Scientist: How does a nanobody grip a surface where small polar side chains lie beside greasy, aromatic and charged ones? That is the problem at this site on a DUF1573 domain-containing protein from Flavobacteriaceae.

The target is: MKIILFLCLLPVLIWGQTKDNIDLIELEIKNRKYNFGNVKQDTLISKTFILKNVSKKDIALNMSSTSCICTEAKLNKNKLAPNEEAKLIMKFDTTGKIGESKVYAIIDSNTEQQFYRFLIFGNVIKKE

The starting nanobody is: EVQLVESGGGLVQAGGSLRLSCVASGINANLYDAAWYRQPPGNERDWVATIIGTLTLYADSVKGRFTVSRDNAKNTLYLQMNSLEPEDTATYYCWDNRRKIWGQGTLVTVSS

A model of the two together, with the target as the first chain:
């Protein structure tokens, strides 16, 4: 009469130690998007994004594609030791653009996620 | 040196389909990080689609209609274009982002 309750308690105790599989976050990036609002043509939009290595291993970063020739994207460094930060500087030239605009840059990496997309968007108003 | 040659352009009726090819030739000619761009008559060159490894990305104007793909054995980038509209009329260019080179382009004309 005393056996059934004992079996139920044992699995619950062991389970509590292994129930939380923590997702590995290797790059900390607080913001991947920037809304530049409404700007007139011939405005150069510039935004800097911060990438921090929060892993215990070196991270390699490489600039990959951007969404148009009008977008320049540069990393200030391609290798991050633990706790180091990199800056991605994106510039968008609004010359010849009118209306809603979206531009992106892709960073390729040796992290598990591998690809990181950064987005700049807003509305370009015709210059008089 | 690596060279890119696009093909498959031509005249097509609105609602039709075309498949563009970009063949990379030369030593170590692979297209790991590559893209399609297009230049409408009298306009600037605009991005269409990108492939990086297995990741694909599309401009909003072509999403759902165009599909980018790659055949690694043939070092060939493809653009399948469906439900073509007159606004898709442009010269289409292949871009190799690793080598920073363009193809010579292939003209697509979509008539009403």
């Amino acid at each position: 009469m005393k056996i059934i309750l004992f079996l139920c308690l044992l699995p619950v105790l062991i389970w509590g130690q292994t129930k939380d599989n923590i997702d590995l976050i290797e790059l900390e990036i607080k913001n991947r998007k920037y809304n530049f609002g409404n700007v007139k043509q011939d405005t150069l939009i510039s935004k800097t994004f911060i990438l921090k290595n929060v892993s215990k291993k070196d991270i390699a970063l490489n600039m990959s594609s951007t969404s148009c020739i009008c977008t320049e994207a540069k990393l200030n460094k391609n290798k991050l030791a633990p706790n180091e930060e990199a800056k991605l500087i994106m510039k968008f030239d609004t010359t010849g653009k009118i209306g809603e605009s979206k531009v992106y840059a892709i960073i390729d990496s040796n992290t598990e996620q591998q690809f990181y997309r950064f987005l700049i968007f807003g509305n370009v108003i015709k210059k008089e | 040196e690596v060279q890119l040659v696009e093909s498959g352009g031509g005249l097509v009726q609105a609602g039709g389909s075309l498949r563009l090819s970009c063949v990379a030739s030369g030593i170590n000619a692979n297209l790991y990080d590559a893209a399609w761009y297009r230049q409408p008559p009298g306009n600037e060159r605009d991005w269409v689609a990108t492939i990086i490894g297995t990741l694909t990305l599309y401009a909003d104007s072509v999403k759902g209609r165009f599909t980018v793909s790659r055949d690694n054995a043939k070092n060939t980038l493809y653009l399948q274009m469906n439900s073509l509209e007159p606004e898709d009329t442009a010269t289409y260019y292949c871009w190799d982002n690793r080598r920073k080179i363009w193809g010579q382009g292939t003209l697509v004309t979509v008539s009403s």

Colleague: It has to bury hydrophobic groups while leaving polar ones with partners. Numbered sequentially along each chain, the target offers Tyr104, Ile106 and Phe115 on its strands, plus a polar stretch from Ser64 to Ser67. All structures and binding effects here are model predictions, not laboratory measurements.

Scientist: Take D33N, L55Y and N97Q. Asp33 in CDR1 hydrogen-bonds to the target's Ser64 and Ser65, Leu55 in CDR2 lies against Phe115, and Asn97 in CDR3 bonds to Ser64's backbone.

Colleague: This is expected to be a much stronger binder, and becomes the working design. Asn33 bonds to the target's Ser64, including its backbone, Gln97 rests on Ser65, and Tyr55 covers Ile106 as well as Phe115. The binder's Thr50 loses a hydrogen bond to Tyr104. Broader hydrophobic coverage may contribute, but no substitution is isolated.

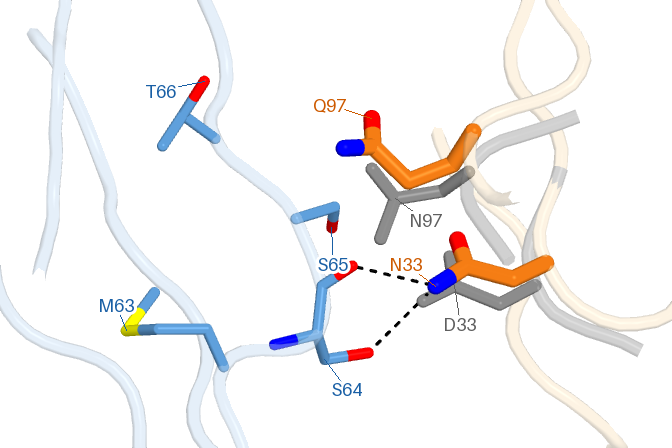
D33N and N97Q beside Ser64 and Ser65, with old side chains gray, new ones orange and target residues blue. In every panel, a dashed line is a polar contact in that particular model; the discussion ignores those that don't recur across predictions.

Scientist: What about Y32Q, Y55D and L57A? Tyr32 grazes the target's Gln114, Tyr55 covers Ile106 and Phe115, and Leu57 in CDR2 meets Tyr104, Ile106 and Arg117.

Colleague: They are expected to hurt badly and are dropped. No reliable pose emerges, plausibly because so much hydrophobic surface is removed.

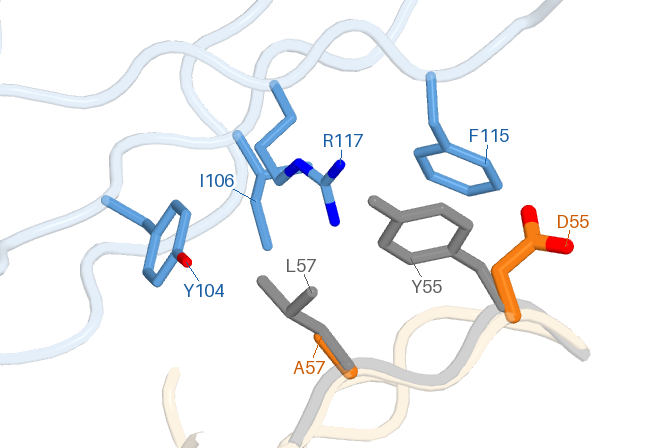
Y55D and L57A, overlaid on the earlier pose, near target Tyr104, Ile106 and Phe115.

Scientist: And Y32I with L57V, replacing the same light Gln114 contact and the same leucine?

Colleague: That is a far poorer predicted binder, with no dependable placement. Valine may fall short of leucine's partners, though either substitution could be responsible.

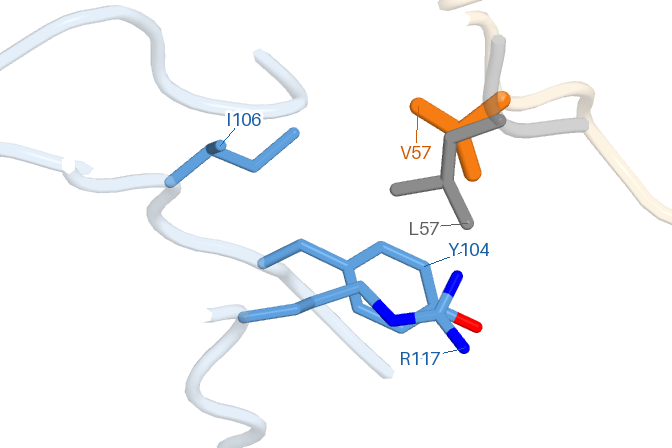
L57V beside target Tyr104, Ile106 and Arg117.

Scientist: Next come T50K and Y55W. Thr50 in CDR2 skims the target's Ser65 and Ile106, while Tyr55 covers Ile106 and Phe115.

Colleague: The variant is much less likely to bind, by the model, and its pose is uncertain. Lysine may bury a charge, or tryptophan may be too bulky.

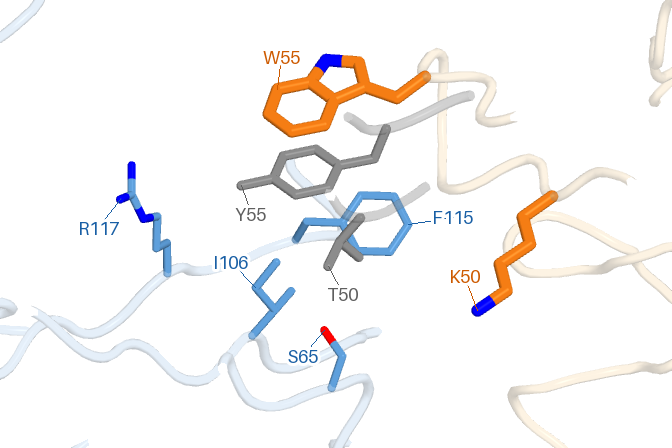
T50K and Y55W near target Ser65, Ile106 and Phe115.

Scientist: How about N28G and I52V? Asn28 in CDR1 has no consistent contact, and Ile52 in CDR2 sits against the target's Ile106 and Phe115.

Colleague: The modelled interface improves, and both enter the working design. Val52 keeps those partners and Gly28 makes no lasting contact. Tyr32 gains a hydrogen bond to the target's Asp108, and Asn33 one to Ser65, while the binder's Glu44 loses Gly96 and its Lys97 salt bridge. Perhaps the loops settle differently.

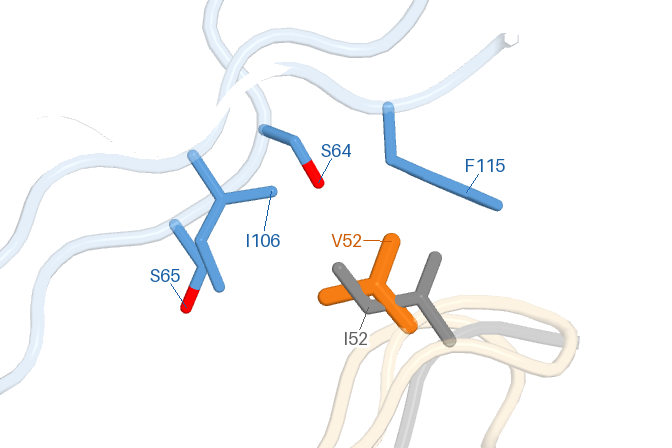
I52V beside target Ile106 and Phe115.

Scientist: Now G53L and Y55F. Gly53 in CDR2 brushes the target's Phe115, and Tyr55 still covers it and Ile106.

Colleague: A much weaker binder is expected, with no trustworthy pose. Leucine could crowd the loop, or the tyrosine hydroxyl could matter.

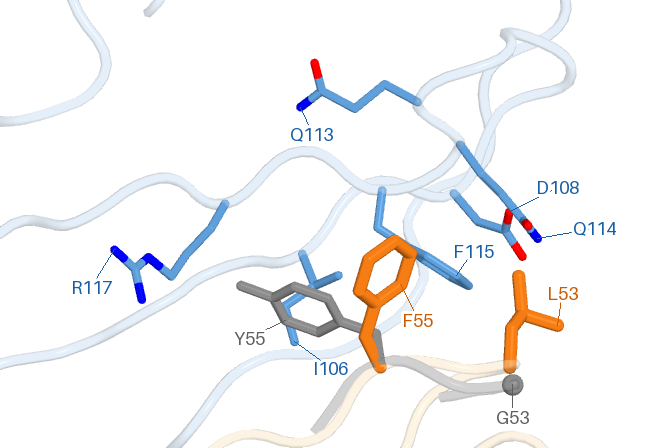
G53L and Y55F, overlaid on the earlier pose, near target Ile106 and Phe115.

Scientist: And V52L, G53H and L57F? Val52 contacts the target's Ile106 and Phe115, Gly53 brushes Phe115, and Leu57 now meets Tyr104 and Arg117.

Colleague: These are expected to hurt severely. The model cannot place the nanobody, perhaps because all three add bulk.

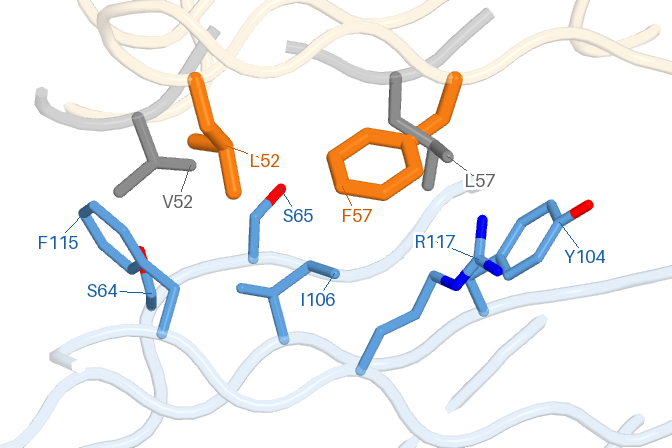
V52L and L57F near target Tyr104, Ile106 and Phe115.

Scientist: Consider T54I, Y55M and L57M. Thr54 in CDR2 only skims the target's Phe115, and the other two span Ile106, Phe115, Tyr104 and Arg117.

Colleague: Binding is far less likely, by the model, and no clear pose forms. Flexible methionines may not supply the shapes they replace.

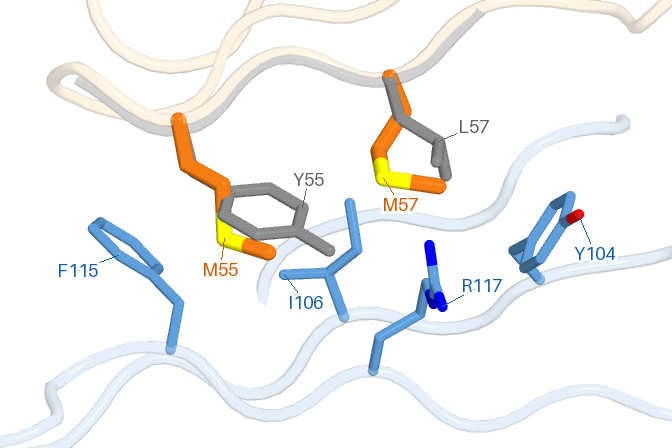
Y55M and L57M, overlaid on the earlier pose, near target Tyr104, Ile106 and Phe115.

Scientist: What of Y32R, V52L and Q97G? Tyr32 hydrogen-bonds to the target's Asp108 and Gln114, Val52 contacts Ile106 and Phe115, and Gln97 grazes Ser64 and Ser65.

Colleague: They give a much poorer predicted binder, without a settled pose. Arginine could in principle pair with Asp108, but nothing here shows that it does.

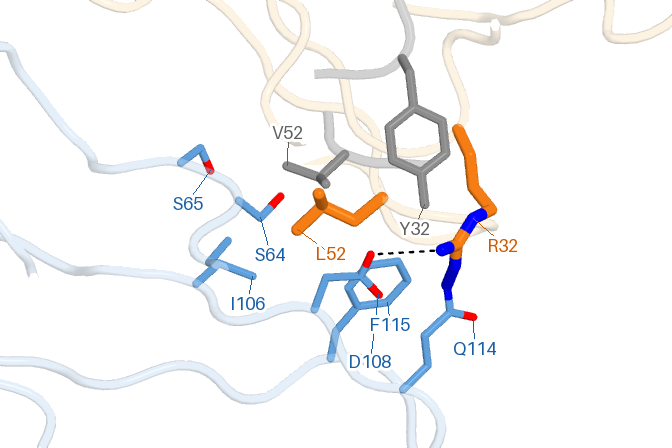
Y32R and V52L near target Asp108, Gln114 and Phe115.

Scientist: Then A34M and T50I. Ala34 in CDR1 has no regular partner, and Thr50 lightly touches the target's Ser65, Thr66 and Ile106.

Colleague: The pair is expected to help, and joins the working design. Ile50 rests against the target's Ser67 and Ile106, and Gln97 gains a hydrogen bond to Thr66's backbone. Isoleucine probably fills space that threonine leaves, though Met34, with no steady contact, could act indirectly.

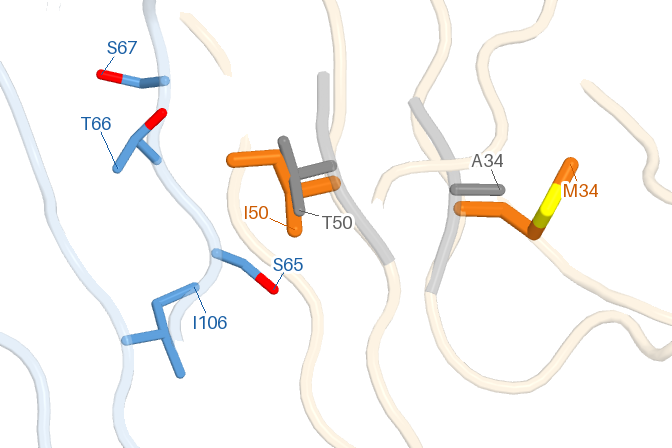
A34M and T50I, shown with target Ser65, Thr66, Ser67 and Ile106.

Scientist: How do Y32V, N33S and Y55L fare? Tyr32 bonds to the target's Asp108 and Gln114, Asn33 bonds to Ser65, and Tyr55 covers Ile106 and Phe115.

Colleague: The result is expected to be a far weaker binder, with no credible pose. Valine cannot replace the tyrosine's hydrogen bonding, and leucine may cover less surface.

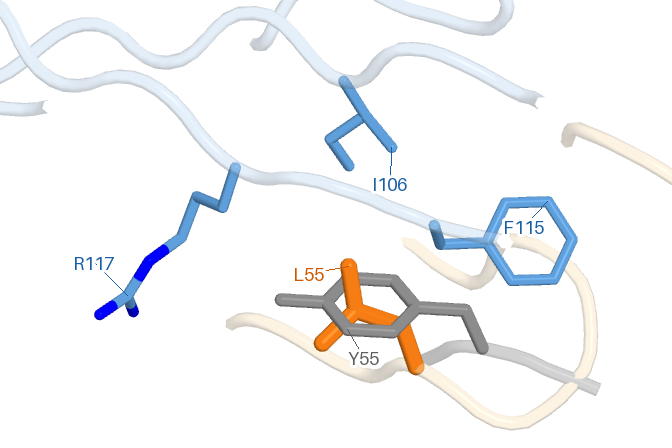
Y55L beside target Ile106, Phe115 and Arg117.

Scientist: And Y32M with L57M, replacing those Tyr32 bonds and Leu57's contacts with the target's Tyr104 and Arg117?

Colleague: Again a far poorer predicted binder, and its placement is unresolved. The missing hydroxyl or leucine's lost branch might explain it.

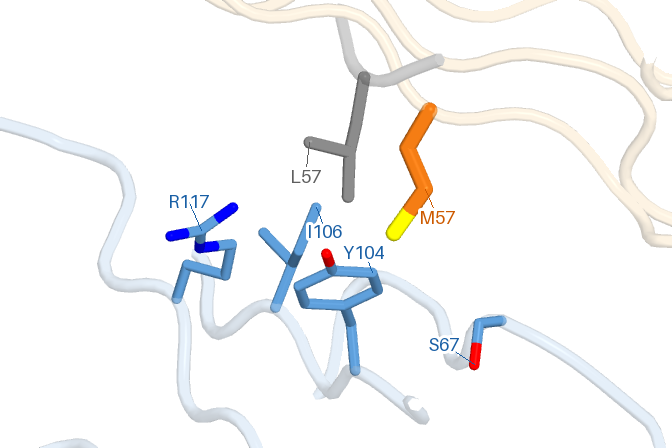
L57M beside target Tyr104 and Arg117.

Scientist: Take L57I and Q97L. Leu57 has those same partners, while Gln97 rests on the target's Ser65 and bonds to Thr66's backbone.

Colleague: They are expected to hurt greatly, leaving no reliable pose. Isoleucine branches closer to the backbone, which may spoil the fit, and a leucine side chain cannot hydrogen-bond.

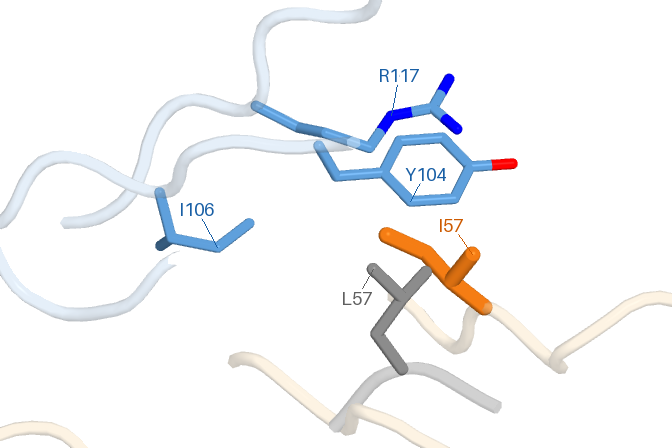
L57I beside target Tyr104, Ile106 and Arg117.

Scientist: What about L57Q and Q97G, starting from those same contacts?

Colleague: By the model, binding becomes much less likely, and the pose is undetermined. Glutamine may be too polar for leucine's place, and glycine has no side chain to reach the target's Thr66.

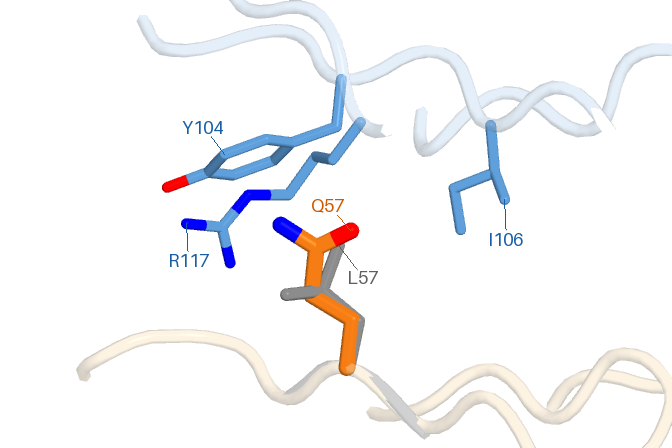
L57Q, overlaid on the earlier pose, near target Tyr104 and Arg117.

Scientist: Now I50T and Y55Q. Ile50 rests against the target's Ser67 and Ile106, and Tyr55 covers Ile106 and Phe115.

Colleague: The modelled interface deteriorates sharply. Thr50 only skims the target's Ser65 through Ser67. Gln55 keeps Phe115 and bonds to Arg117, but both positions lose Ile106, and Val52 loses Phe115. Elsewhere the binder's Leu57 gains Ile106, Trp47 bonds to Ser67's backbone, and Thr56's backbone bonds to Arg117. Those gains apparently cannot repay the lost hydrophobic packing.

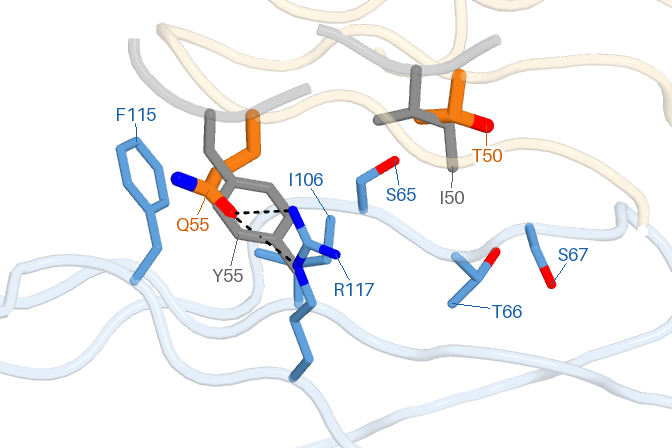
I50T and Y55Q near target Ser67, Ile106, Phe115 and Arg117.

Scientist: And G53D, Y55F and L57I? Gly53 brushes the target's Phe115, Tyr55 covers it and Ile106, and Leu57 meets Tyr104 and Arg117.

Colleague: A much weaker binder is expected, with no firm pose. Aspartate might be repelled by the target's Asp108, though the other two also appear in earlier losing variants.

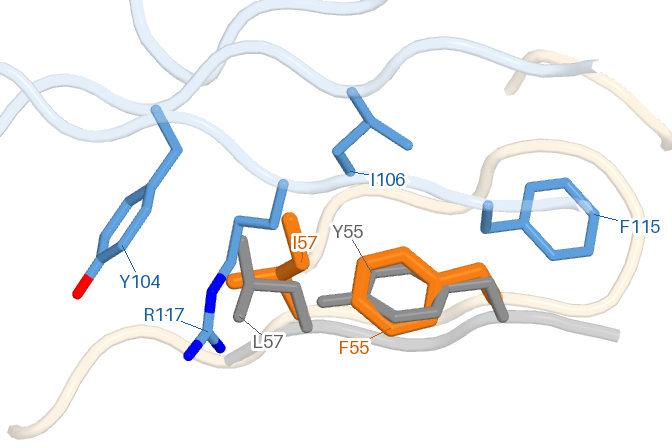
Y55F and L57I, overlaid on the earlier pose, near target Tyr104, Phe115 and Arg117.

Scientist: What about I50L, G53K and Q97T? Ile50 contacts the target's Ser67 and Ile106, Gly53 brushes Phe115, and Gln97 engages Ser65 and Thr66.

Colleague: The modelled interface deteriorates greatly. Lys53 lies against the target's Phe115 and forms a salt bridge with Asp108, Thr97 bonds to Ser65, and the binder's Tyr37 bonds to the backbones of Ser67 and Ile69. But Leu50 makes only glancing contacts, and Tyr32 loses its bonds to Asp108 and Gln114. The new salt bridge may come at Tyr32's expense.

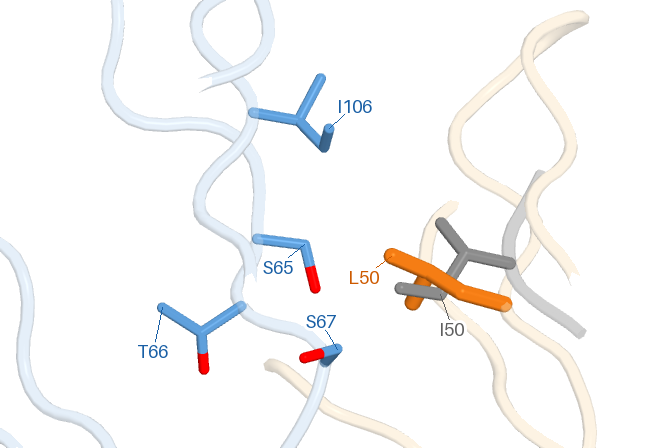
I50L beside target Ser65, Thr66, Ser67 and Ile106.

Scientist: Which design comes out best?

Colleague: The working design carrying N28G, D33N, A34M, T50I, I52V, L55Y and N97Q. It is a far better predicted binder than the start, with a confidently modelled interface.

Its sequence is: EVQLVESGGGLVQAGGSLRLSCVASGIGANLYNMAWYRQPPGNERDWVAIIVGTYTLYADSVKGRFTVSRDNAKNTLYLQMNSLEPEDTATYYCWDQRRKIWGQGTLVTVSS

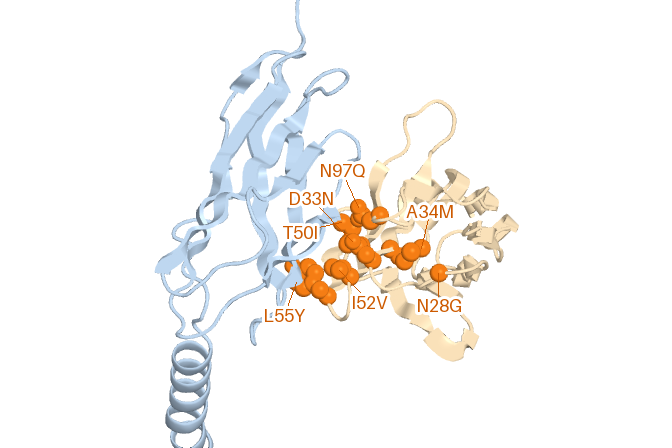
The final complex, with the target pale blue, the binder pale orange and side chains differing from the start as orange spheres.

Scientist: So what does this target want?

Colleague: The predictions favor closely fitted hydrophobic side chains in CDR2: Ile50 on the target's Ser67 and Ile106, compact Val52 and aromatic Tyr55 on Ile106 and Phe115, and Leu57 on Tyr104 and Arg117. Around them they favor hydrogen bonds, from Tyr32 to the target's Asp108 and Gln114, Asn33 to Ser65, and Gln97 to Thr66's backbone. In the unvaried framework, Trp47 meets the target's Ser67 and Tyr104, Tyr37 and Trp102 meet Ile69, and Asp60 pairs with Lys102.

They disfavor adding a side chain at the binder's Gly53, replacing Tyr32, Tyr55 or Leu57 even conservatively, and trading hydrophobic packing for extra polar contacts. Every step combines substitutions, so these preferences remain inferences about individual positions.